The target was a 4'-phosphopantetheinyl transferase domain-containing protein from Agaricomycetes: MGVLGIGIDLLHIPRFRAVLARRGPTKMVQRILTAKERDEYLTLREDAHRLRFLGVRWAVKEAAYKALYPSFRLTWKDLSFTREGASPKPILNLESPTPGNPHLKMHASVSHDGEYIIAQVLAEHLP

The starting design was a 77-residue minibinder: GRYVFTEEQKRLVERLIEKAAEKAGLAGQDIRLAFEEAKEEGNPDEFREELEEFRDVIVPDDEELREEVEEVLEALQ

Structure prediction before any mutation:
């Protein structure tokens, strides 16, 4: 069918660290991560890895929101950015208690350098 | 006593929420969650703190959103 939208989010790591410091890591995790994402987060031992994990999920989910707004008004918990099977890369999925939109596909790409994380999401409607 | 938001406060908050969801995405939608929690708890304190964080940390360079937040904060005094 075609592209529903493209979203991009540029995250400035020092600003994100300030958000994390104000909320605390426990509240941030509870607000933005699904249960499976939280389980992955908790396996990380280093603060720098945890910060990047959270920043990546923040940026990817914001990009996904922008790709589908206003047609879909997503929440943080509607999205999961996790590895599936033996995949070396996380995949962005729309969470649903029903497997409810087989025609919606999201593609995510993430890069980081220096003080920035950039995420891009393309959402498309498959035939 | 439990705090109850006035109709004017609700109107200002709803206006802010719509602009924040449009301009600031999921972080803006967090304002709605904080507002609903404050209504349920009858206590605006954590909502006020969420608004201050939004203004100062999340969208520090967006003059329109900053102004909207300040109007809500003033109405909450």
């Amino acid at each position: 069918m075609g592209v529903l939208g493209i979203g991009i989010d540029l995250l400035h790591i020092p600003r994100f660290r300030a958000v994390l410091a104000r909320r605390g890591p426990t509240k941030m995790v509870q607000r933005i991560l699904t249960a499976k994402e939280r389980d992955e987060y908790l396996t990380l031992r280093e603060d720098a890895h945890r910060l990047r994990f959270l920043g990546v999920r923040w940026a990817v989910k914001e990009a996904a929101y922008k790709a589908l707004y206003p047609s879909f008004r997503l929440t943080w918990k509607d999205l999961s950015f996790t590895r599936e099977g033996a995949s070396p890369k996380p995949i962005l999925n729309l969470e649903s208690p029903t497997p409810g939109n087989p025609h919606l596909k999201m593609h995510a790409s993430v890069s980081h350098d220096g003080e920035y994380i950039i995420a891009q999401v393309l959402a498309e409607h498959l035939p | 006593g439990r705090y109850v938001f006035t109709e004017e406060q609700k109107r200002l908050v709803e206006r802010l929420i719509e602009k924040a969801a449009e301009k600031a995405g999921l972080a803006g939608q967090d304002i709605r969650l904080a507002f609903e929690e404050a209504k349920e708890e009858g206590n605006p304190d954590e909502f006020r703190e969420e608004l201050e964080e939004f203004r100062d940390v999340i969208v520090p360079d967006d003059e329109e959103l900053r102004e909207e937040v300040e109007e809500v904060l003033e109405a909450l005094q």

The site was rich in positive charge, with target residues R15, R22, R23, K27, R31 and K61 on helices and R73 on a loop. It also offered an acid, E62, and the aromatic surfaces of Y65, Y69 and W76. Every structure and binding outcome here was computed, and none was measured.

The binder set L26, on helix 2, among target K61, E62, Y65, T75 and W76, while its acidic E18, D30, E50, E53 and D61 paired with target arginines. Each mutant was built from and compared with the parent sequence, meaning the best design up to that point.

In the prediction, L26→E/E50→K appeared to compromise binding severely, and no reliable pose emerged. Binder L26 had packed against target aromatics and E62, so glutamate probably put a charge in a sheltered spot beside another acid. On helix 3, lysine reversed a charge that had paired with target R23 and R31. Either substitution could have been responsible.

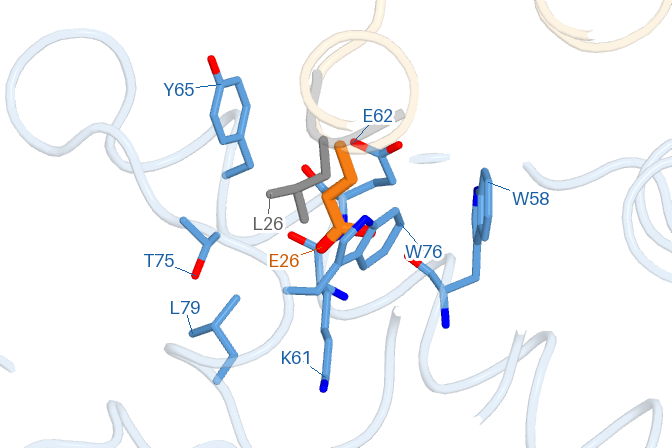
L26→E laid onto the earlier pose, with the old side chain gray, the new one orange and target residues, including E62, Y65 and W76, blue. Only one of the repeated predictions is pictured each time, with dashes for its possible hydrogen bonds; the discussion ignores those that don't recur across predictions.

E18→A/A27→G was a predicted loss for binding. Alanine removed the salt bridge from binder helix 1 to target R73. On helix 2, glycine gave up packing against target W58 and a backbone hydrogen bond to E62, and may also have loosened the helix. The two effects could not be separated.

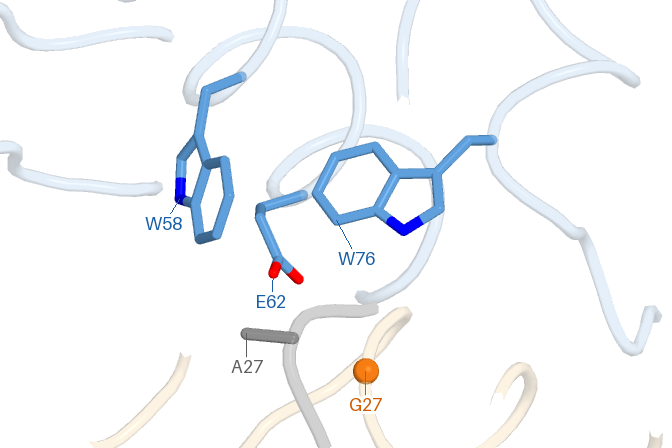
A27→G with target W58, E62 and W76.

Next came P60→N, and modelled affinity was about maintained. This binder loop position rested against target R15 as either proline or asparagine, suggesting that the contact did not need the ring. Salt bridges were both gained and lost elsewhere, and the substitution was not kept.

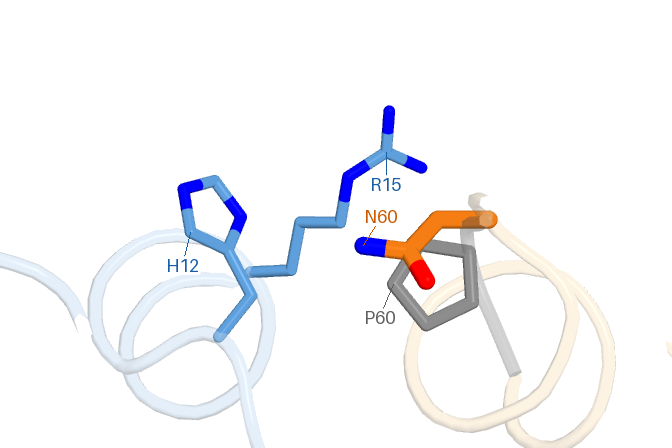
P60→N near target H12 and R15, with the old binder laid onto the new pose.

What K23→R/E37→D did, basically, was boost predicted binding, and both substitutions entered the parent sequence. Neither binder position, on helices 1 and 2 respectively, touched the target consistently before or after, and both kept their charge. Binder E53 gained a salt bridge to target R22, but some packing disappeared, so the contacts offered no clear explanation.

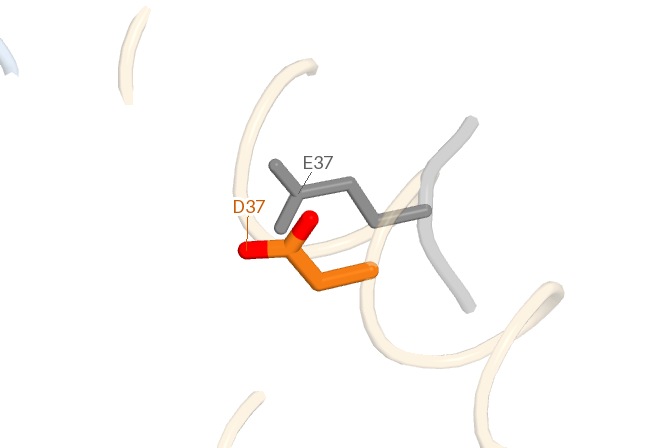
E37→D, with no target residue close enough to draw.

As modelled, L26→P/I58→R appeared to weaken binding greatly, leaving no dependable pose. Proline shortened a well-packed side chain and constrained the backbone of helix 2. On helix 3, binder I58 had only brushed target R15, V19 and R23, but arginine there would have faced like charges. The blame could not be assigned to either alone.

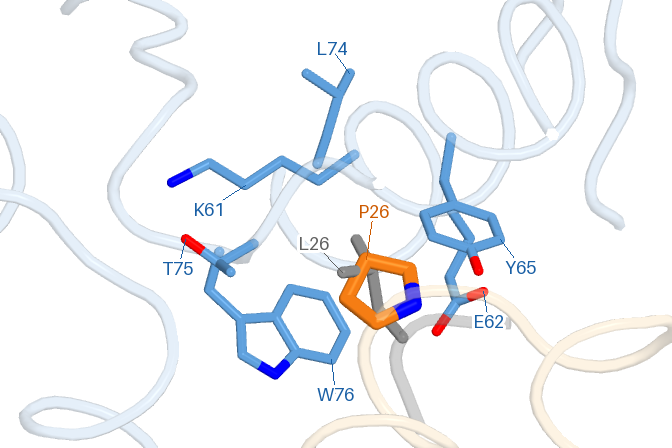
L26→P with target residues including E62, Y65 and W76.

A21→E/A24→H was a large loss for computed binding. On binder helix 1, position 21 lost its backbone hydrogen bond to target Y65, while histidine merely grazed target E62, as alanine had. Salt bridges elsewhere also went, including binder E18 to target R73. The larger side chains may have kept the helix from seating closely.

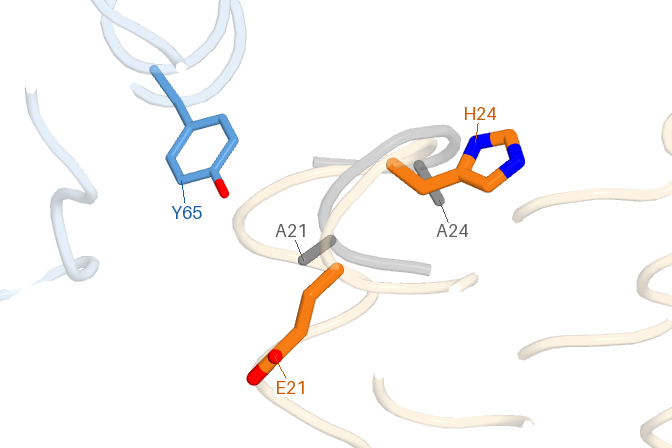
A21→E/A24→H with target Y65.

With Q29→Y/E50→W, predicted affinity worsened sharply, and the binder could not be placed with confidence. On helix 2, Q29 had hydrogen-bonded to the backbone of target L74 and rested on T75. Binder E50 had by then been pairing with target R22, K27 and R31. Bulky aromatics were probably poor replacements for these polar contacts, though their separate costs were unknown.

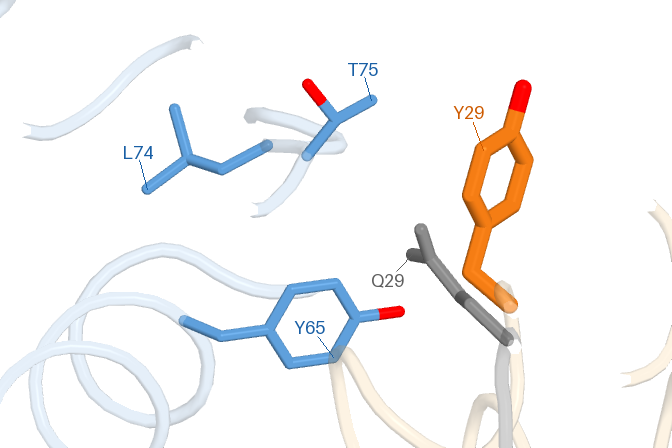
Q29→Y with target Y65, L74 and T75.

What A24→I did was reduce expected binding drastically, with no convincing pose left. Binder A24 had scarcely reached target E62, so lost contacts did not explain this. Isoleucine is bulkier and less helix-friendly, and the position may simply have lacked room, which would also fit the earlier histidine mutant.

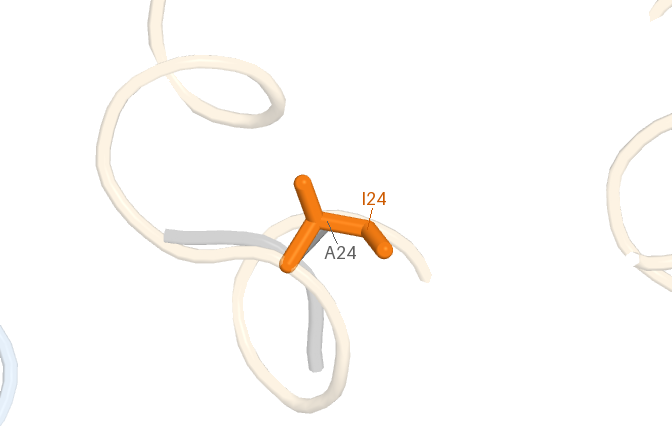
A24→I, with no target residue within drawing distance.

By computation, E18→L/E53→A appeared to be roughly neutral, and it was not carried forward. Leucine traded the salt bridge with target R73 for packing on Y69. Alanine, on helix 3, gave up salt bridges to target R22 and R23. The binder also adopted a different pose, so this did not show that the acids were dispensable in the original one.

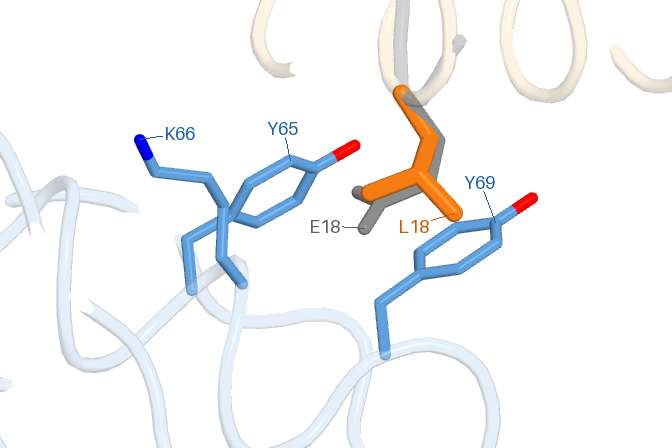
E18→L with target Y65, K66 and Y69, the old binder laid onto the new pose.

E18→A/A21→K was a heavy predicted loss for binding and yielded no trustworthy pose. It removed the acid that had paired with target R73 and put a long, positive side chain where the binder backbone had hydrogen-bonded to target Y65. Both crowding and charge repulsion were plausible causes.

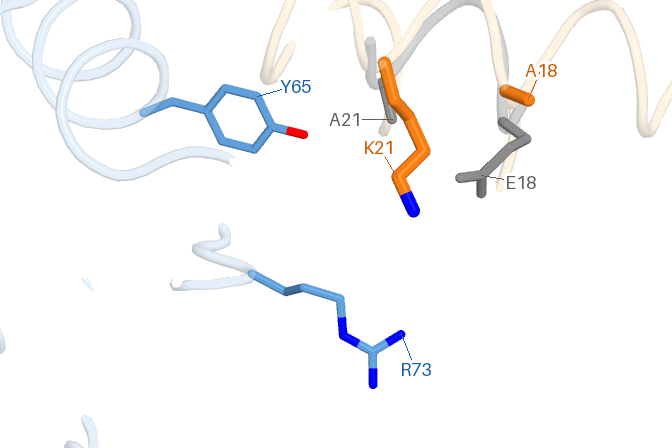
E18→A/A21→K with target Y65 and R73.

Then came K39→L, and modelled affinity improved, so it joined the parent sequence. Neither lysine nor leucine at this helix 2 position made a lasting target contact. Along the same helix, however, binder L26 gained packing on target L74, and binder Q29 gained packing on target Y65 and a hydrogen bond to the R73 backbone. The benefit was presumably indirect, perhaps through how the helix sat.

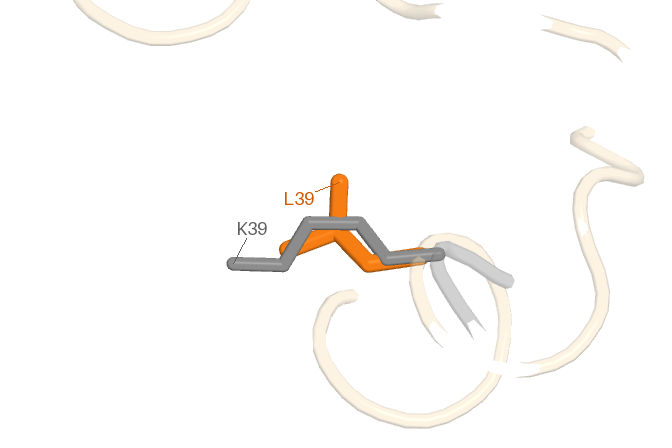
K39→L, with the old binder laid onto the new pose and no target residue near enough to draw.

E18→I, basically, cut predicted binding by a wide margin. The salt bridge to target R73 gave way to packing on target Y65, K66 and Y69, and the pose changed. Leucine here had also come with a new pose, but had been tolerated alongside E53→A. Lost charge may therefore have been only part of the story, with isoleucine's branched shape contributing.

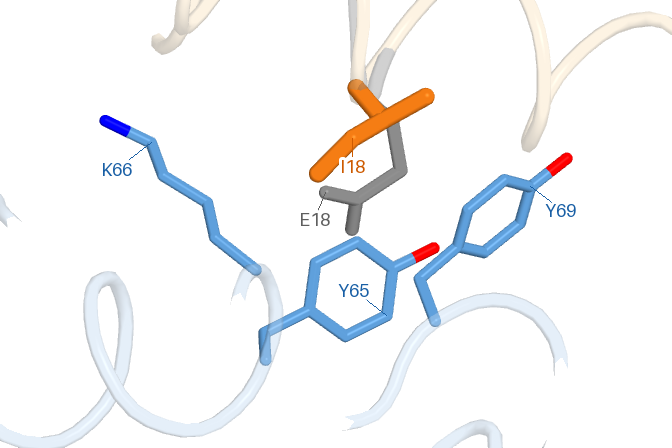
E18→I with target Y65, K66 and Y69, the old binder laid onto the new pose.

In the model, E18→A/L26→P appeared to compromise binding badly. Alanine again lost the bridge to target R73. Proline still lay against target E62, Y65, T75 and W76, but dropped K61, L74 and the backbone hydrogen bond to E62. Binder E22 and A27 lost contacts too, and new ones from binder Q29 and D56 apparently did not compensate.

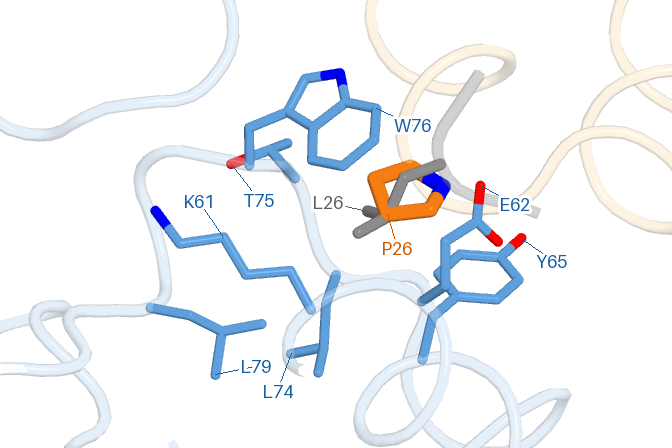
L26→P with target residues including E62, Y65, T75 and W76.

D30→N/E50→D was a computed loss for binding. On helix 2, asparagine kept the hydrogen bond to target W76 but lost the packing and salt bridge with R31. The shorter acid at binder position 50 paired with target R23 instead of K27 and R31. Both positions had thus let go of target R31, a plausible reason why such conservative substitutions hurt.

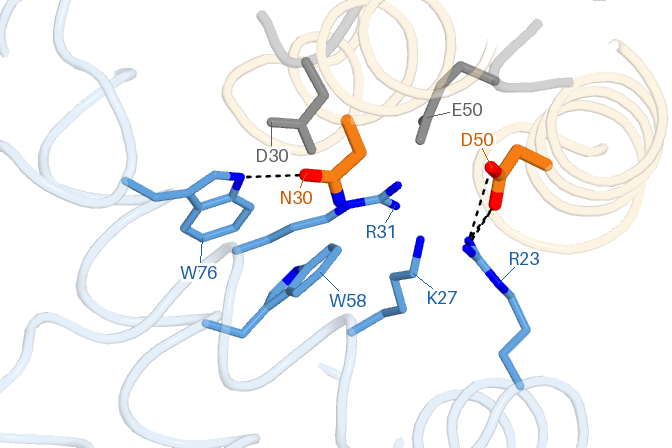
D30→N/E50→D with target R23, K27, R31, W58 and W76.

For G25→Y/L33→F, expected affinity worsened greatly, and no credible pose was found. Binder G25, in the loop before helix 2, had lightly touched target E62 and Y65, while binder L33, on that helix, had rested on target T75. Either ring might have crowded the interface, and the turn may have needed glycine's flexibility.

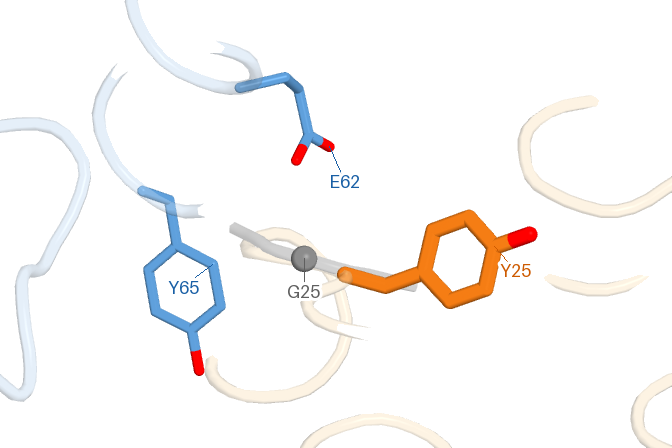
G25→Y with target E62 and Y65.

What L26→P/D56→E did was boost predicted binding, and this mutant became the parent sequence. Proline packed on target E62, Y65 and W76, a smaller footprint than leucine's. On helix 3, E56 just reached target R22, where aspartate had made no stable contact. Binder A21 gained packing on target R73, and binder Q29 hydrogen-bonded to target Y65 in place of the R73 backbone, although binder A27 lost its hold on target W58 and E62.

The same proline had fared far worse on this parent sequence when paired with E18→A. Its companion substitution therefore mattered, but neither L26→P nor D56→E was tested alone, so neither could claim the gain.

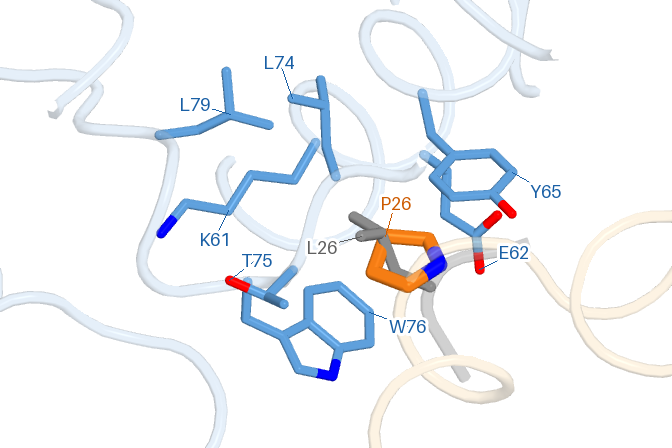
L26→P with target residues including K61, E62, Y65 and W76.

As computed, E53→L/P60→A appeared to damage binding severely. Leucine exchanged salt bridges with target R23 and K27 for packing on target R23 and M28, while binder position 60 stayed marginal to target R15. The distant bridge from binder E18 to target R73 also vanished. Since E53→A had been tolerated in another pairing and pose, lost charge was not a sufficient explanation.

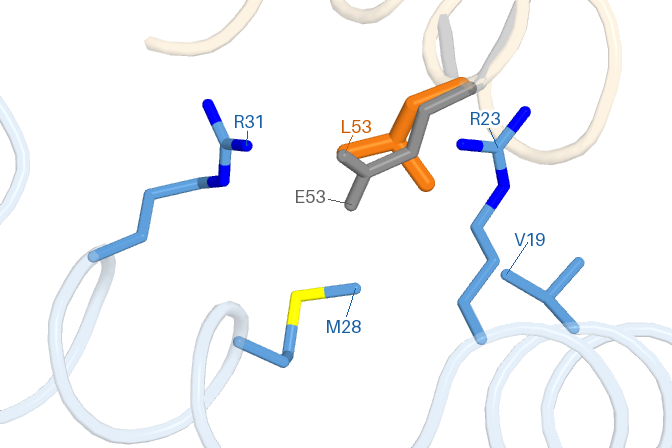
E53→L with target V19, R23, M28 and R31, the old binder laid onto the new pose.

D30→E/E50→T was a major predicted loss for binding, with no reliable pose. Glutamate kept the charge at binder position 30 but may have been too long to engage both target R31 and W76. Threonine could not replace the salt bridges from binder E50 to target K27 and R31. Neither substitution was kept.

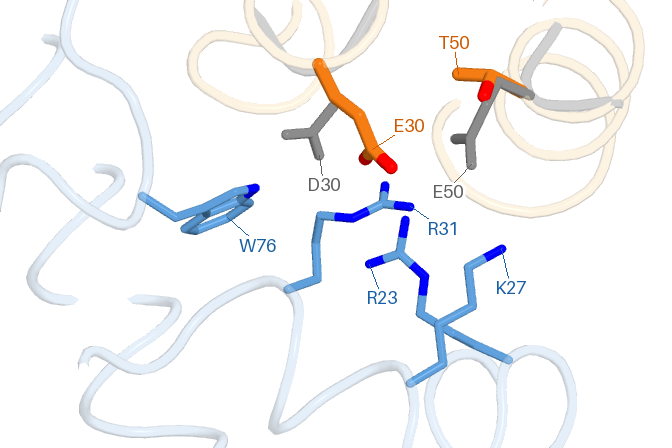
D30→E/E50→T laid onto the earlier pose, with target R23, K27, R31 and W76.

The best design overall carried K23→R/L26→P/E37→D/K39→L/D56→E, had a confidently modelled interface and was predicted to bind far better than the start: GRYVFTEEQKRLVERLIEKAAERAGPAGQDIRLAFEDALEEGNPDEFREELEEFREVIVPDDEELREEVEEVLEALQ

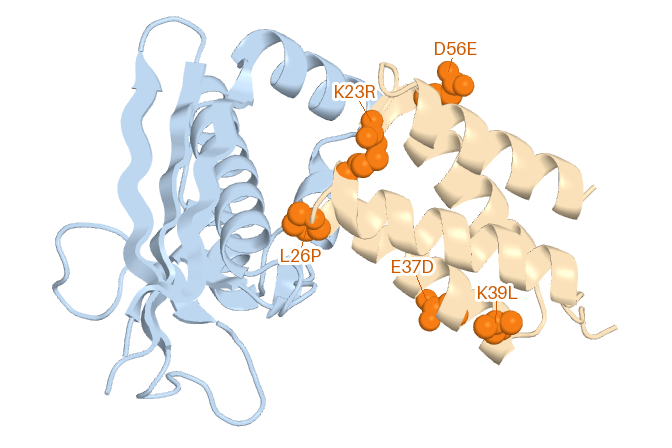
The final complex, with the target pale blue, the binder pale orange and side chains that differ from the start as orange spheres.

The predictions favored a binder that met this target's positive charges with acids: E18 facing target R73, D30 facing target R31 and W76, E50 facing target K27 and R31, and E53 facing target R23 and K27. Every mutant that altered binder D30 or E50 did worse, even when charge was kept, although neither was changed alone.

Around target Y65 and W76, they favored a nonpolar residue at binder position 26, either leucine or, alongside E56, proline, with Q29 supplying a hydrogen bond and small residues at binder positions 21, 24 and 25. Binder E22 added packing on target Y69, as V57 did on target V19 and R22. Substitutions outside the interface, K39→L and the K23→R/E37→D pair, also helped. What the predictions argued against was adding bulk near the turn between helices 1 and 2, pointing positive charge at the target's arginines, and trading interface salt bridges for hydrophobic contact, which at best broke even.